The target is a BolA family protein.

Target sequence: MDTTSIEQMIQTGLPDAKVAVTGDDGVHFEALVVSPSFTGKSTLQRHRLVYATLGKLMGNEIHALGLRTETPEESN

Starting nanobody (VHH) sequence: QLQLVESGGGLVQAGGSMRLSCAASRNIRYYLIGWHRQAPGKQRELVAKILLRLTFYADSVKGRFTISRDNTKNTVYLQMNSLKVEDTAVYYCAAERPSNYYMYWGQGTQVTVSS

The predicted pose of the binder on its target:
Amino acid sequence: MDTTSIEQMIQTGLPDAKVAVTGDDGVHFEALVVSPSFTGKSTLQRHRLVYATLGKLMGNEIHALGLRTETPEESN
Amino acid sequence: QLQLVESGGGLVQAGGSMRLSCAASRNIRYYLIGWHRQAPGKQRELVAKILLRLTFYADSVKGRFTISRDNTKNTVYLQMNSLKVEDTAVYYCAAERPSNYYMYWGQGTQVTVSS
């Protein structure tokens, strides 16, 4: 699984987001996801939204995904 | 341990340009790197940050400042154009992993914009 594919899946599932995915071993990844849709949501709720974009790849092709989720205002 | 050293600060006339450099002691490819600044009597504020191709800018500097990186030199740059007196501050380089909020800080470099 490569970082570009993960970025595109997150981007497709959260069209309003800015997404960057890092990972050097092909199975452990970190992502920065900045979306207006995170406004008013807890960290857990935001992470569930991101994980939903990846479906069953989470726990299969993607062994671990560390998340940093921000609103545009929090990114400023 | 990651060490960050800023350079390139100094005195510049309003309307002028200046480029700051942040040299890292090791590979920073997967780090979220930011420039922050602190003016006298104010809190430190984010100016710009970069992770891979993704960049973010404070509203006060959009269109005037550009953050970039050279991974072969482990260096991040802040190009500052159309400088204003209110851009006067100590500028700090900071680094963290995306999902780990521990920040490494440089010592800062002074930027002074005279009218």

All structures and binding effects described here are computed predictions, and none has been measured.

The first design, F56R+S99R, ranks far worse than the starting nanobody, which remains the baseline. Originally, the binder's F56 in CDR2 rests against target K18, L32, V34 and S75, while its S99 in CDR3 hydrogen-bonds to target E30. Long, charged arginines may fit poorly, but the variant has no reliable modelled pose, and neither change can be blamed alone.

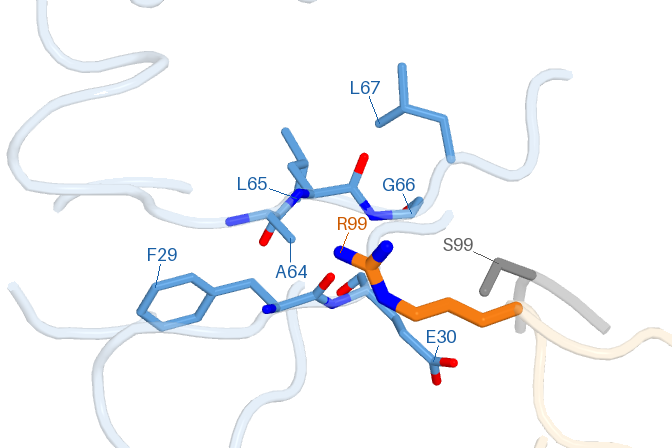
S99R overlaid on the earlier pose near target E30, G66 and L67, with the old side chain gray, the new one orange and target residues blue. Throughout, dashed lines are the polar contacts of just the one model drawn; the text counts only contacts that most of the models share.

A58S+S99T leaves predicted binding about the same and is not kept. Binder position 58 in CDR2 only grazes target N76 either way. Threonine at 99 retains a hydroxyl and the hydrogen bond to target E30, which may explain why it is tolerated.

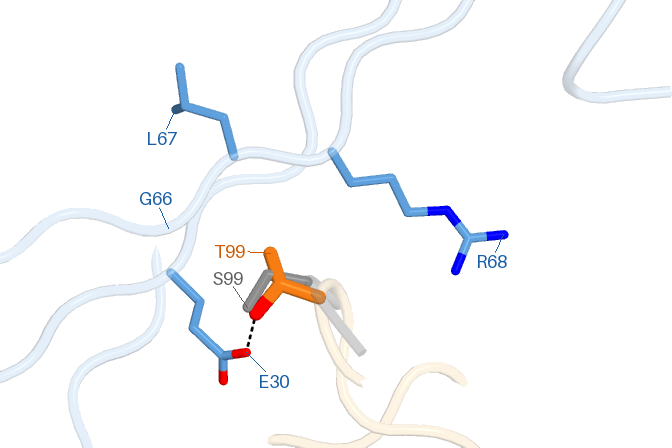
S99T beside target E30, G66, L67 and R68.

Y30N is predicted to improve binding and becomes the baseline. This CDR1 tyrosine lies against target T22, G23 and D24 and hydrogen-bonds to the G23 backbone. Asparagine keeps the T22 contact and bonds to D24 instead. A side chain smaller than an aromatic ring may sit more comfortably against this target loop.

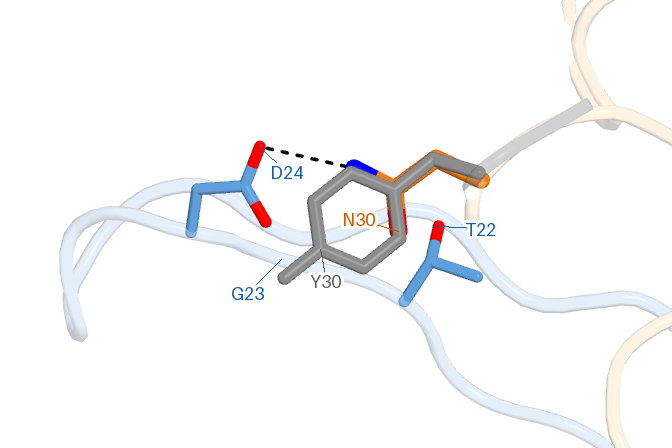
Y30N beside target T22, G23 and D24.

With N100L, the ranking is essentially unchanged, and the baseline stays. Polar or hydrophobic, this CDR3 residue only brushes target E30, so its chemistry probably matters little to the interface.

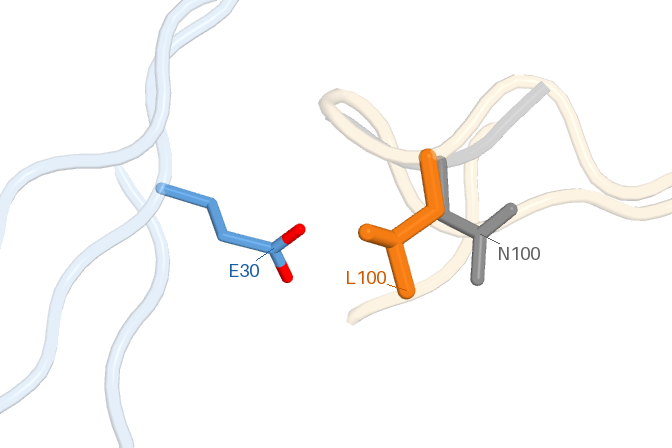
N100L near target E30.

F56Y is strongly disfavored by the calculation. The binder's ring gains just a hydroxyl, yet it leaves target K18, L32 and V34, lying against P72 and S75 and hydrogen-bonding to the P72 backbone. The new bond apparently cannot repay the loss of hydrophobic packing on the target's strands.

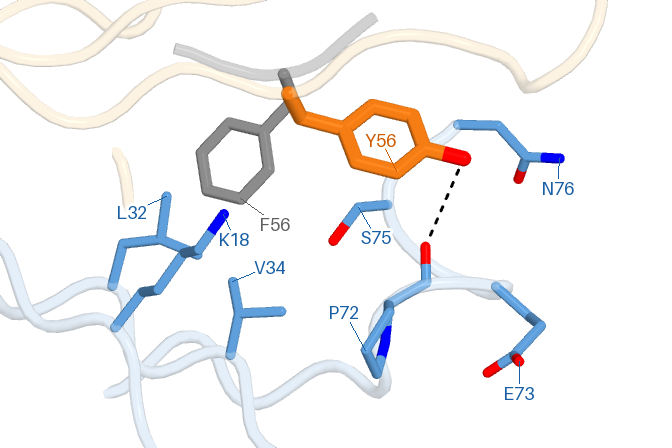
F56Y among target K18, L32, V34, P72 and S75.

N30Y+Y101F ranks worse than the baseline. Restoring the CDR1 tyrosine replaces the hydrogen bond to target D24 with simple packing, while either ring at CDR3 position 101 leans on target R68. Given the earlier Y30N result, the reversal is the likelier cause.

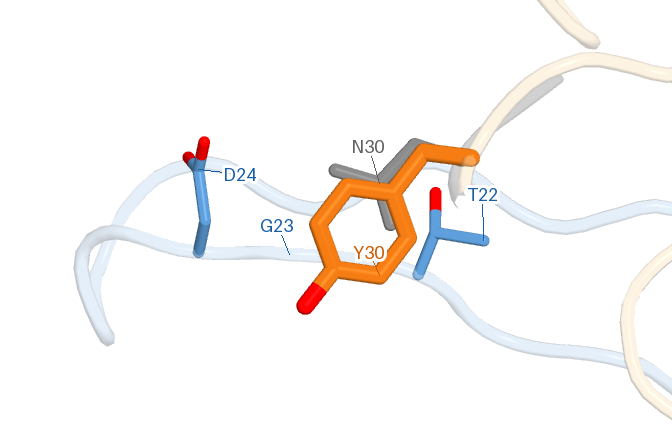
N30Y beside target T22, G23 and D24.

L52T+Y102P is favored by the calculation, and both changes carry forward. In CDR2, leucine's packing against target T22 gives way to threonine's glancing contacts with E7, A20, V21 and T22. CDR3 position 102 has no lasting target contact before or after. Elsewhere, binder R29 gains a salt bridge to target D24, while binder S99 and Y101 stop packing against target E30 and R68, respectively. Proline might stiffen CDR3, but the contacts do not reveal which change helps.

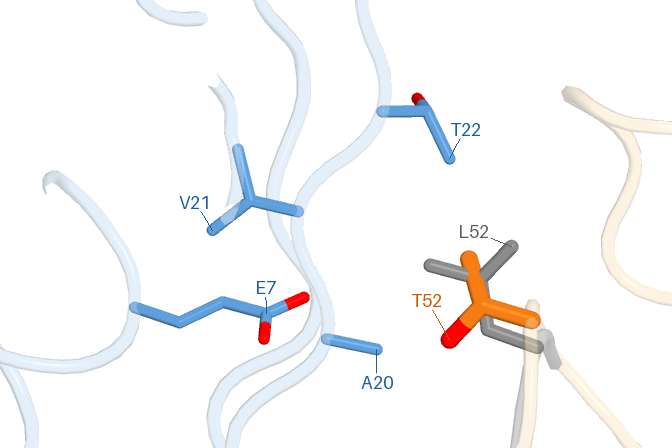
L52T near target E7, A20, V21 and T22.

Changing the binder's CDR1 with L32I makes no appreciable difference to predicted binding, so leucine stays. The two side chains are hydrophobic and equal in size, and both rest against target R68.

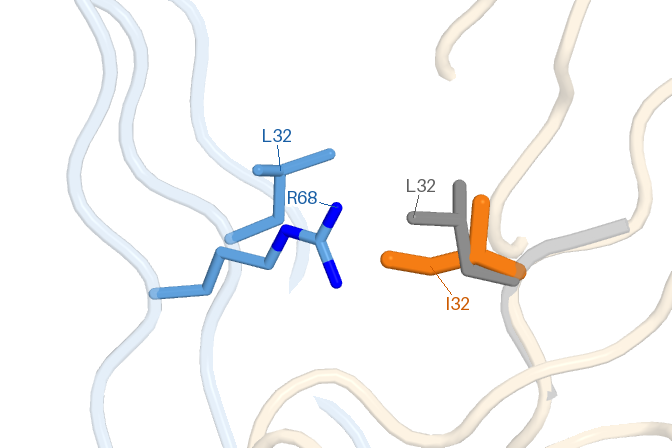
Binder L32I beside R68 and the target's own L32.

F56W+Y101D is predicted to weaken binding greatly. Tryptophan loses phenylalanine's hold on target K18, L32, V34 and S75 and finds no stable substitute, while binder position 101 has no persistent contact in either form. Binder R53 gains a salt bridge to target E7, and binder S99 loses a backbone hydrogen bond to target E30. An oversized ring is a plausible cause, though the added negative charge may contribute.

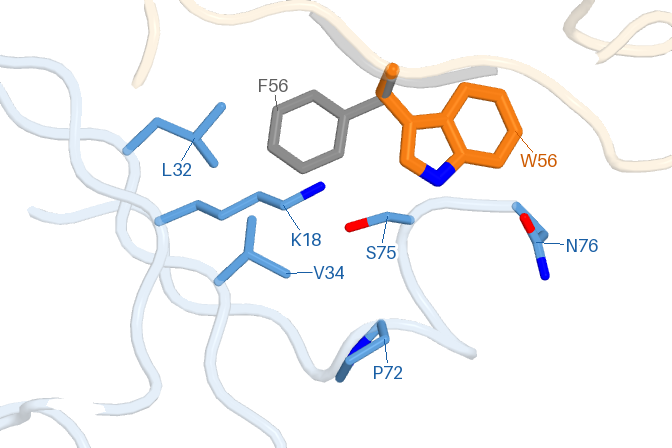
F56W with target K18, L32, V34 and S75.

N30L is predicted to strengthen binding and joins the baseline. Leucine gives up the hydrogen bond to target D24 but nestles against T22, G23 and D24, and binder R53 gains a salt bridge to target E7. Since tyrosine reaches the same loop residues and fares worse, a snug, nonaromatic shape seems to count for more here than hydrogen bonding.

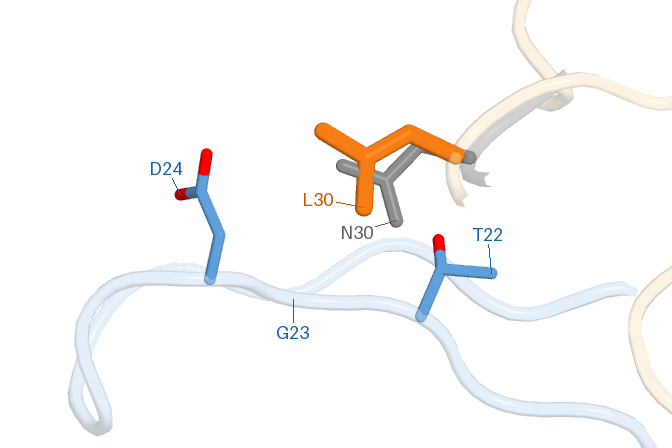
N30L beside target T22, G23 and D24.

L32V+R97S ranks far worse. In the baseline, binder L32 touches target R68, and R97 in CDR3 both lies against target E30 and forms a salt bridge with it. Valine shortens the first side chain and serine removes the second's charge. Either could matter, and no trustworthy pose emerges to show the new contacts.

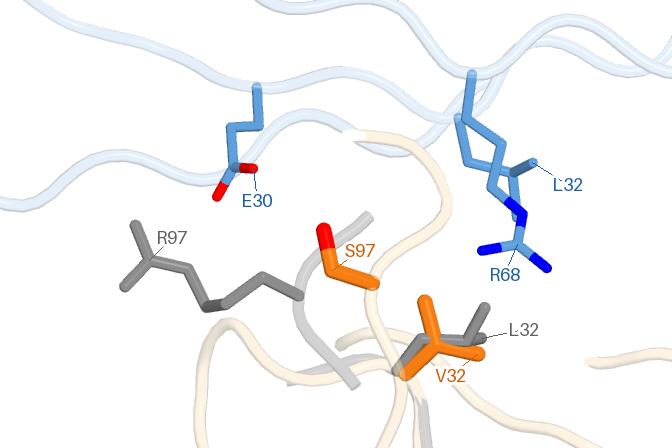
Binder L32V+R97S overlaid on the earlier pose, with target E30, L32 and R68.

The calculation heavily disfavors F56T. Threonine keeps the contact with target S75 but loses K18, L32 and V34. Binder L54 picks up target L32, while binder R53 loses its salt bridge to target E7. A small polar residue seems unable to cover the patch that phenylalanine fits.

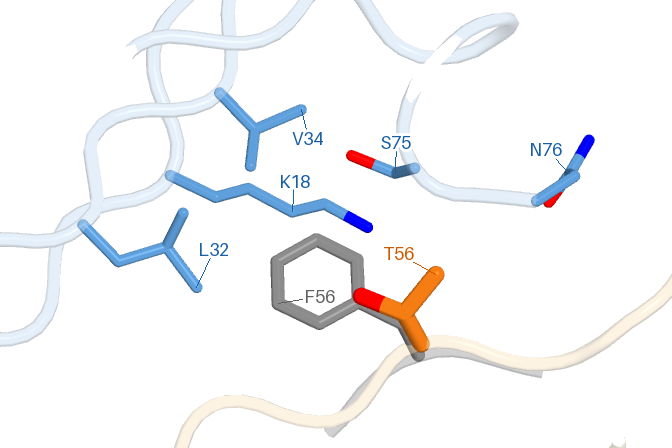
F56T with target K18, L32, V34 and S75.

E96D is predicted to impair binding. Both acids at this CDR3 position form a salt bridge with target R68, so the contacts alone do not explain the drop. Aspartate is one methylene shorter and may make the pairing with poorer geometry.

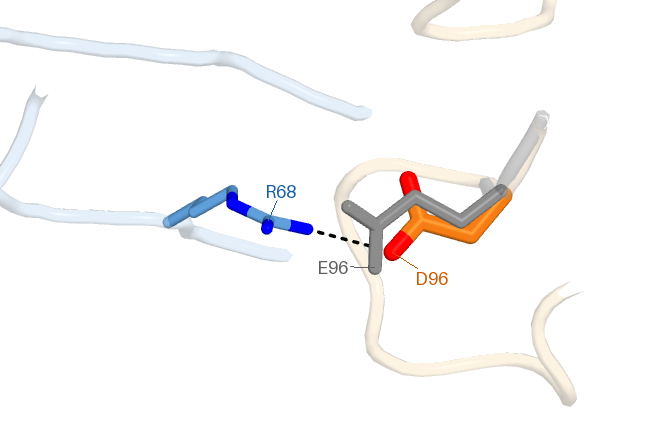
E96D beside target R68.

For K49L, predicted binding is much weaker. The CDR2 lysine sits near the like charge of target R68, but it also forms a salt bridge with target E70 and touches S75. With leucine, the nanobody cannot be placed with confidence. The lysine's favorable contacts probably outweigh any repulsion.

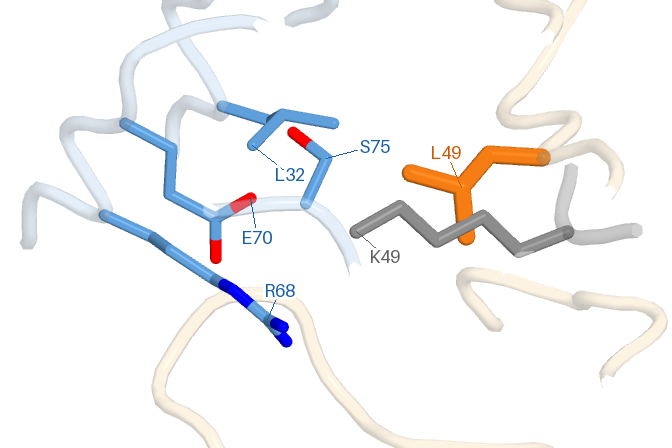
K49L with target L32, R68, E70 and S75.

L32D+L54V also ranks far below the baseline. Binder L32 normally lies against target R68, and L54 in CDR2 covers target K18, V19 and A20. An aspartate near arginine may look attractive, but burying a charge in place of leucine can be costly. That remains a guess, since the changes come together and yield no dependable pose.

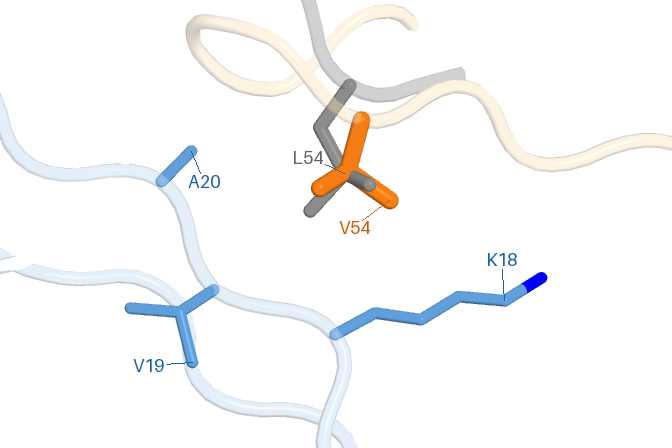
L54V overlaid on the earlier pose near target K18, V19 and A20.

L54Y ranks about level with the baseline and is not adopted. Tyrosine trades target V19 and A20 for L32 and V34 while keeping K18. Binder F56 relinquishes target K18, L32 and V34 and meets N76, and binder K49 gains a hydrogen bond to the target's S75 backbone. One ring appears to stand in for the other, suggesting that coverage of this patch is what counts.

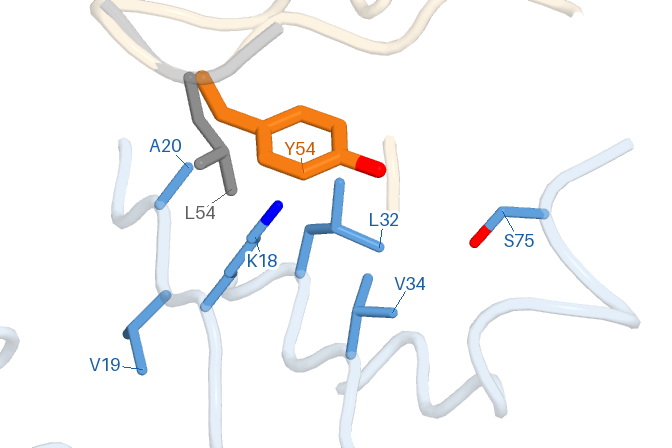
L54Y among target K18, V19, A20, L32 and V34.

L54V+S99N is disfavored by the calculation. Valine keeps target K18 and A20 but loses V19, and asparagine keeps target G66 but loses serine's hydrogen bonds to E30. Binder L32, F56 and R97 also shed some packing. New hydrogen bonds from binder K49 to target S75 and from binder T55 to target K18 apparently do not compensate, though each change's share is unclear.

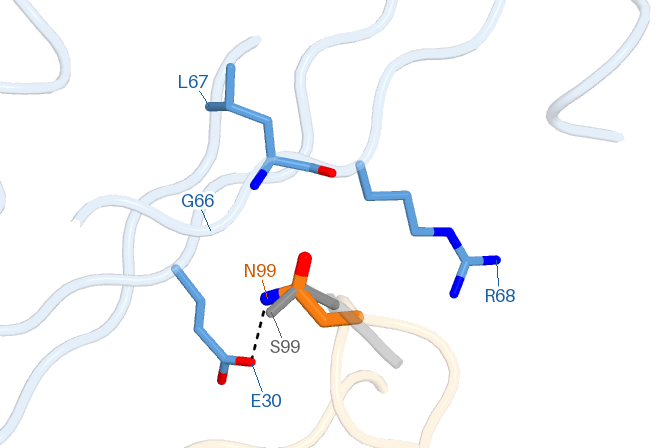
S99N beside target E30, G66, L67 and R68.

S99D is predicted to impair binding severely. It puts a negative charge where the binder's serine hydrogen-bonds to the negatively charged target E30. Repulsion is a reasonable explanation, although the variant's pose is too uncertain to confirm it.

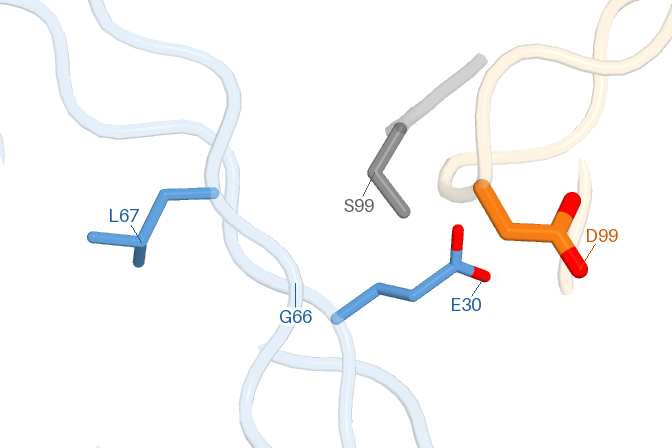
S99D overlaid on the earlier pose near target E30, G66 and L67.

The best design overall carries Y30L+L52T+Y102P relative to the start. It ranks far better than the starting nanobody, and its interface is predicted with confidence.

Final sequence: QLQLVESGGGLVQAGGSMRLSCAASRNIRLYLIGWHRQAPGKQRELVAKILTRLTFYADSVKGRFTISRDNTKNTVYLQMNSLKVEDTAVYYCAAERPSNYPMYWGQGTQVTVSS

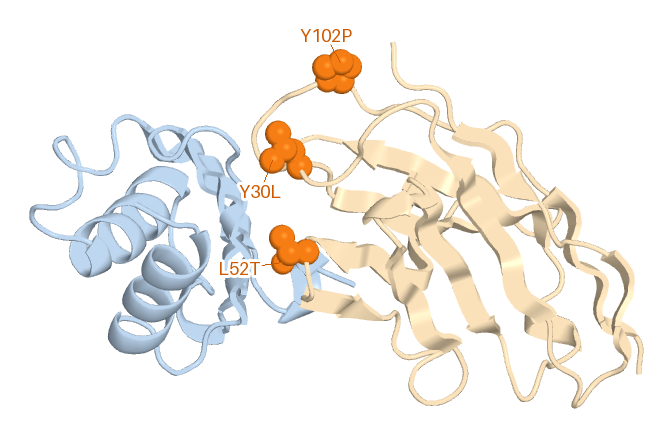
The whole final complex, with the target pale blue, the binder pale orange and the side chains changed by Y30L+L52T+Y102P as orange spheres.

The predictions favor a binder that covers the target's strands with well-fitted hydrophobic side chains. Phenylalanine at binder position 56 suits the patch around target K18, L32 and V34, supported by binder L51 and L54. Against the target's T22 to D24 stretch, binder position 30 does best with leucine, then asparagine, then tyrosine. Binder position 32 accepts leucine or isoleucine, and T52 and P102 are favored as a pair.

Around this core, the calculation prefers matched charges: binder K49 with target E70, binder E96 with target R68, and probably binder R97 with target E30. Binder position 99 appears to need a small hydroxyl side chain, serine or threonine, for that same glutamate. The changes to avoid are those that enlarge, shrink or add polarity to binder F56, remove the charge at 49, shorten the acid at 96 or place an acid at 99.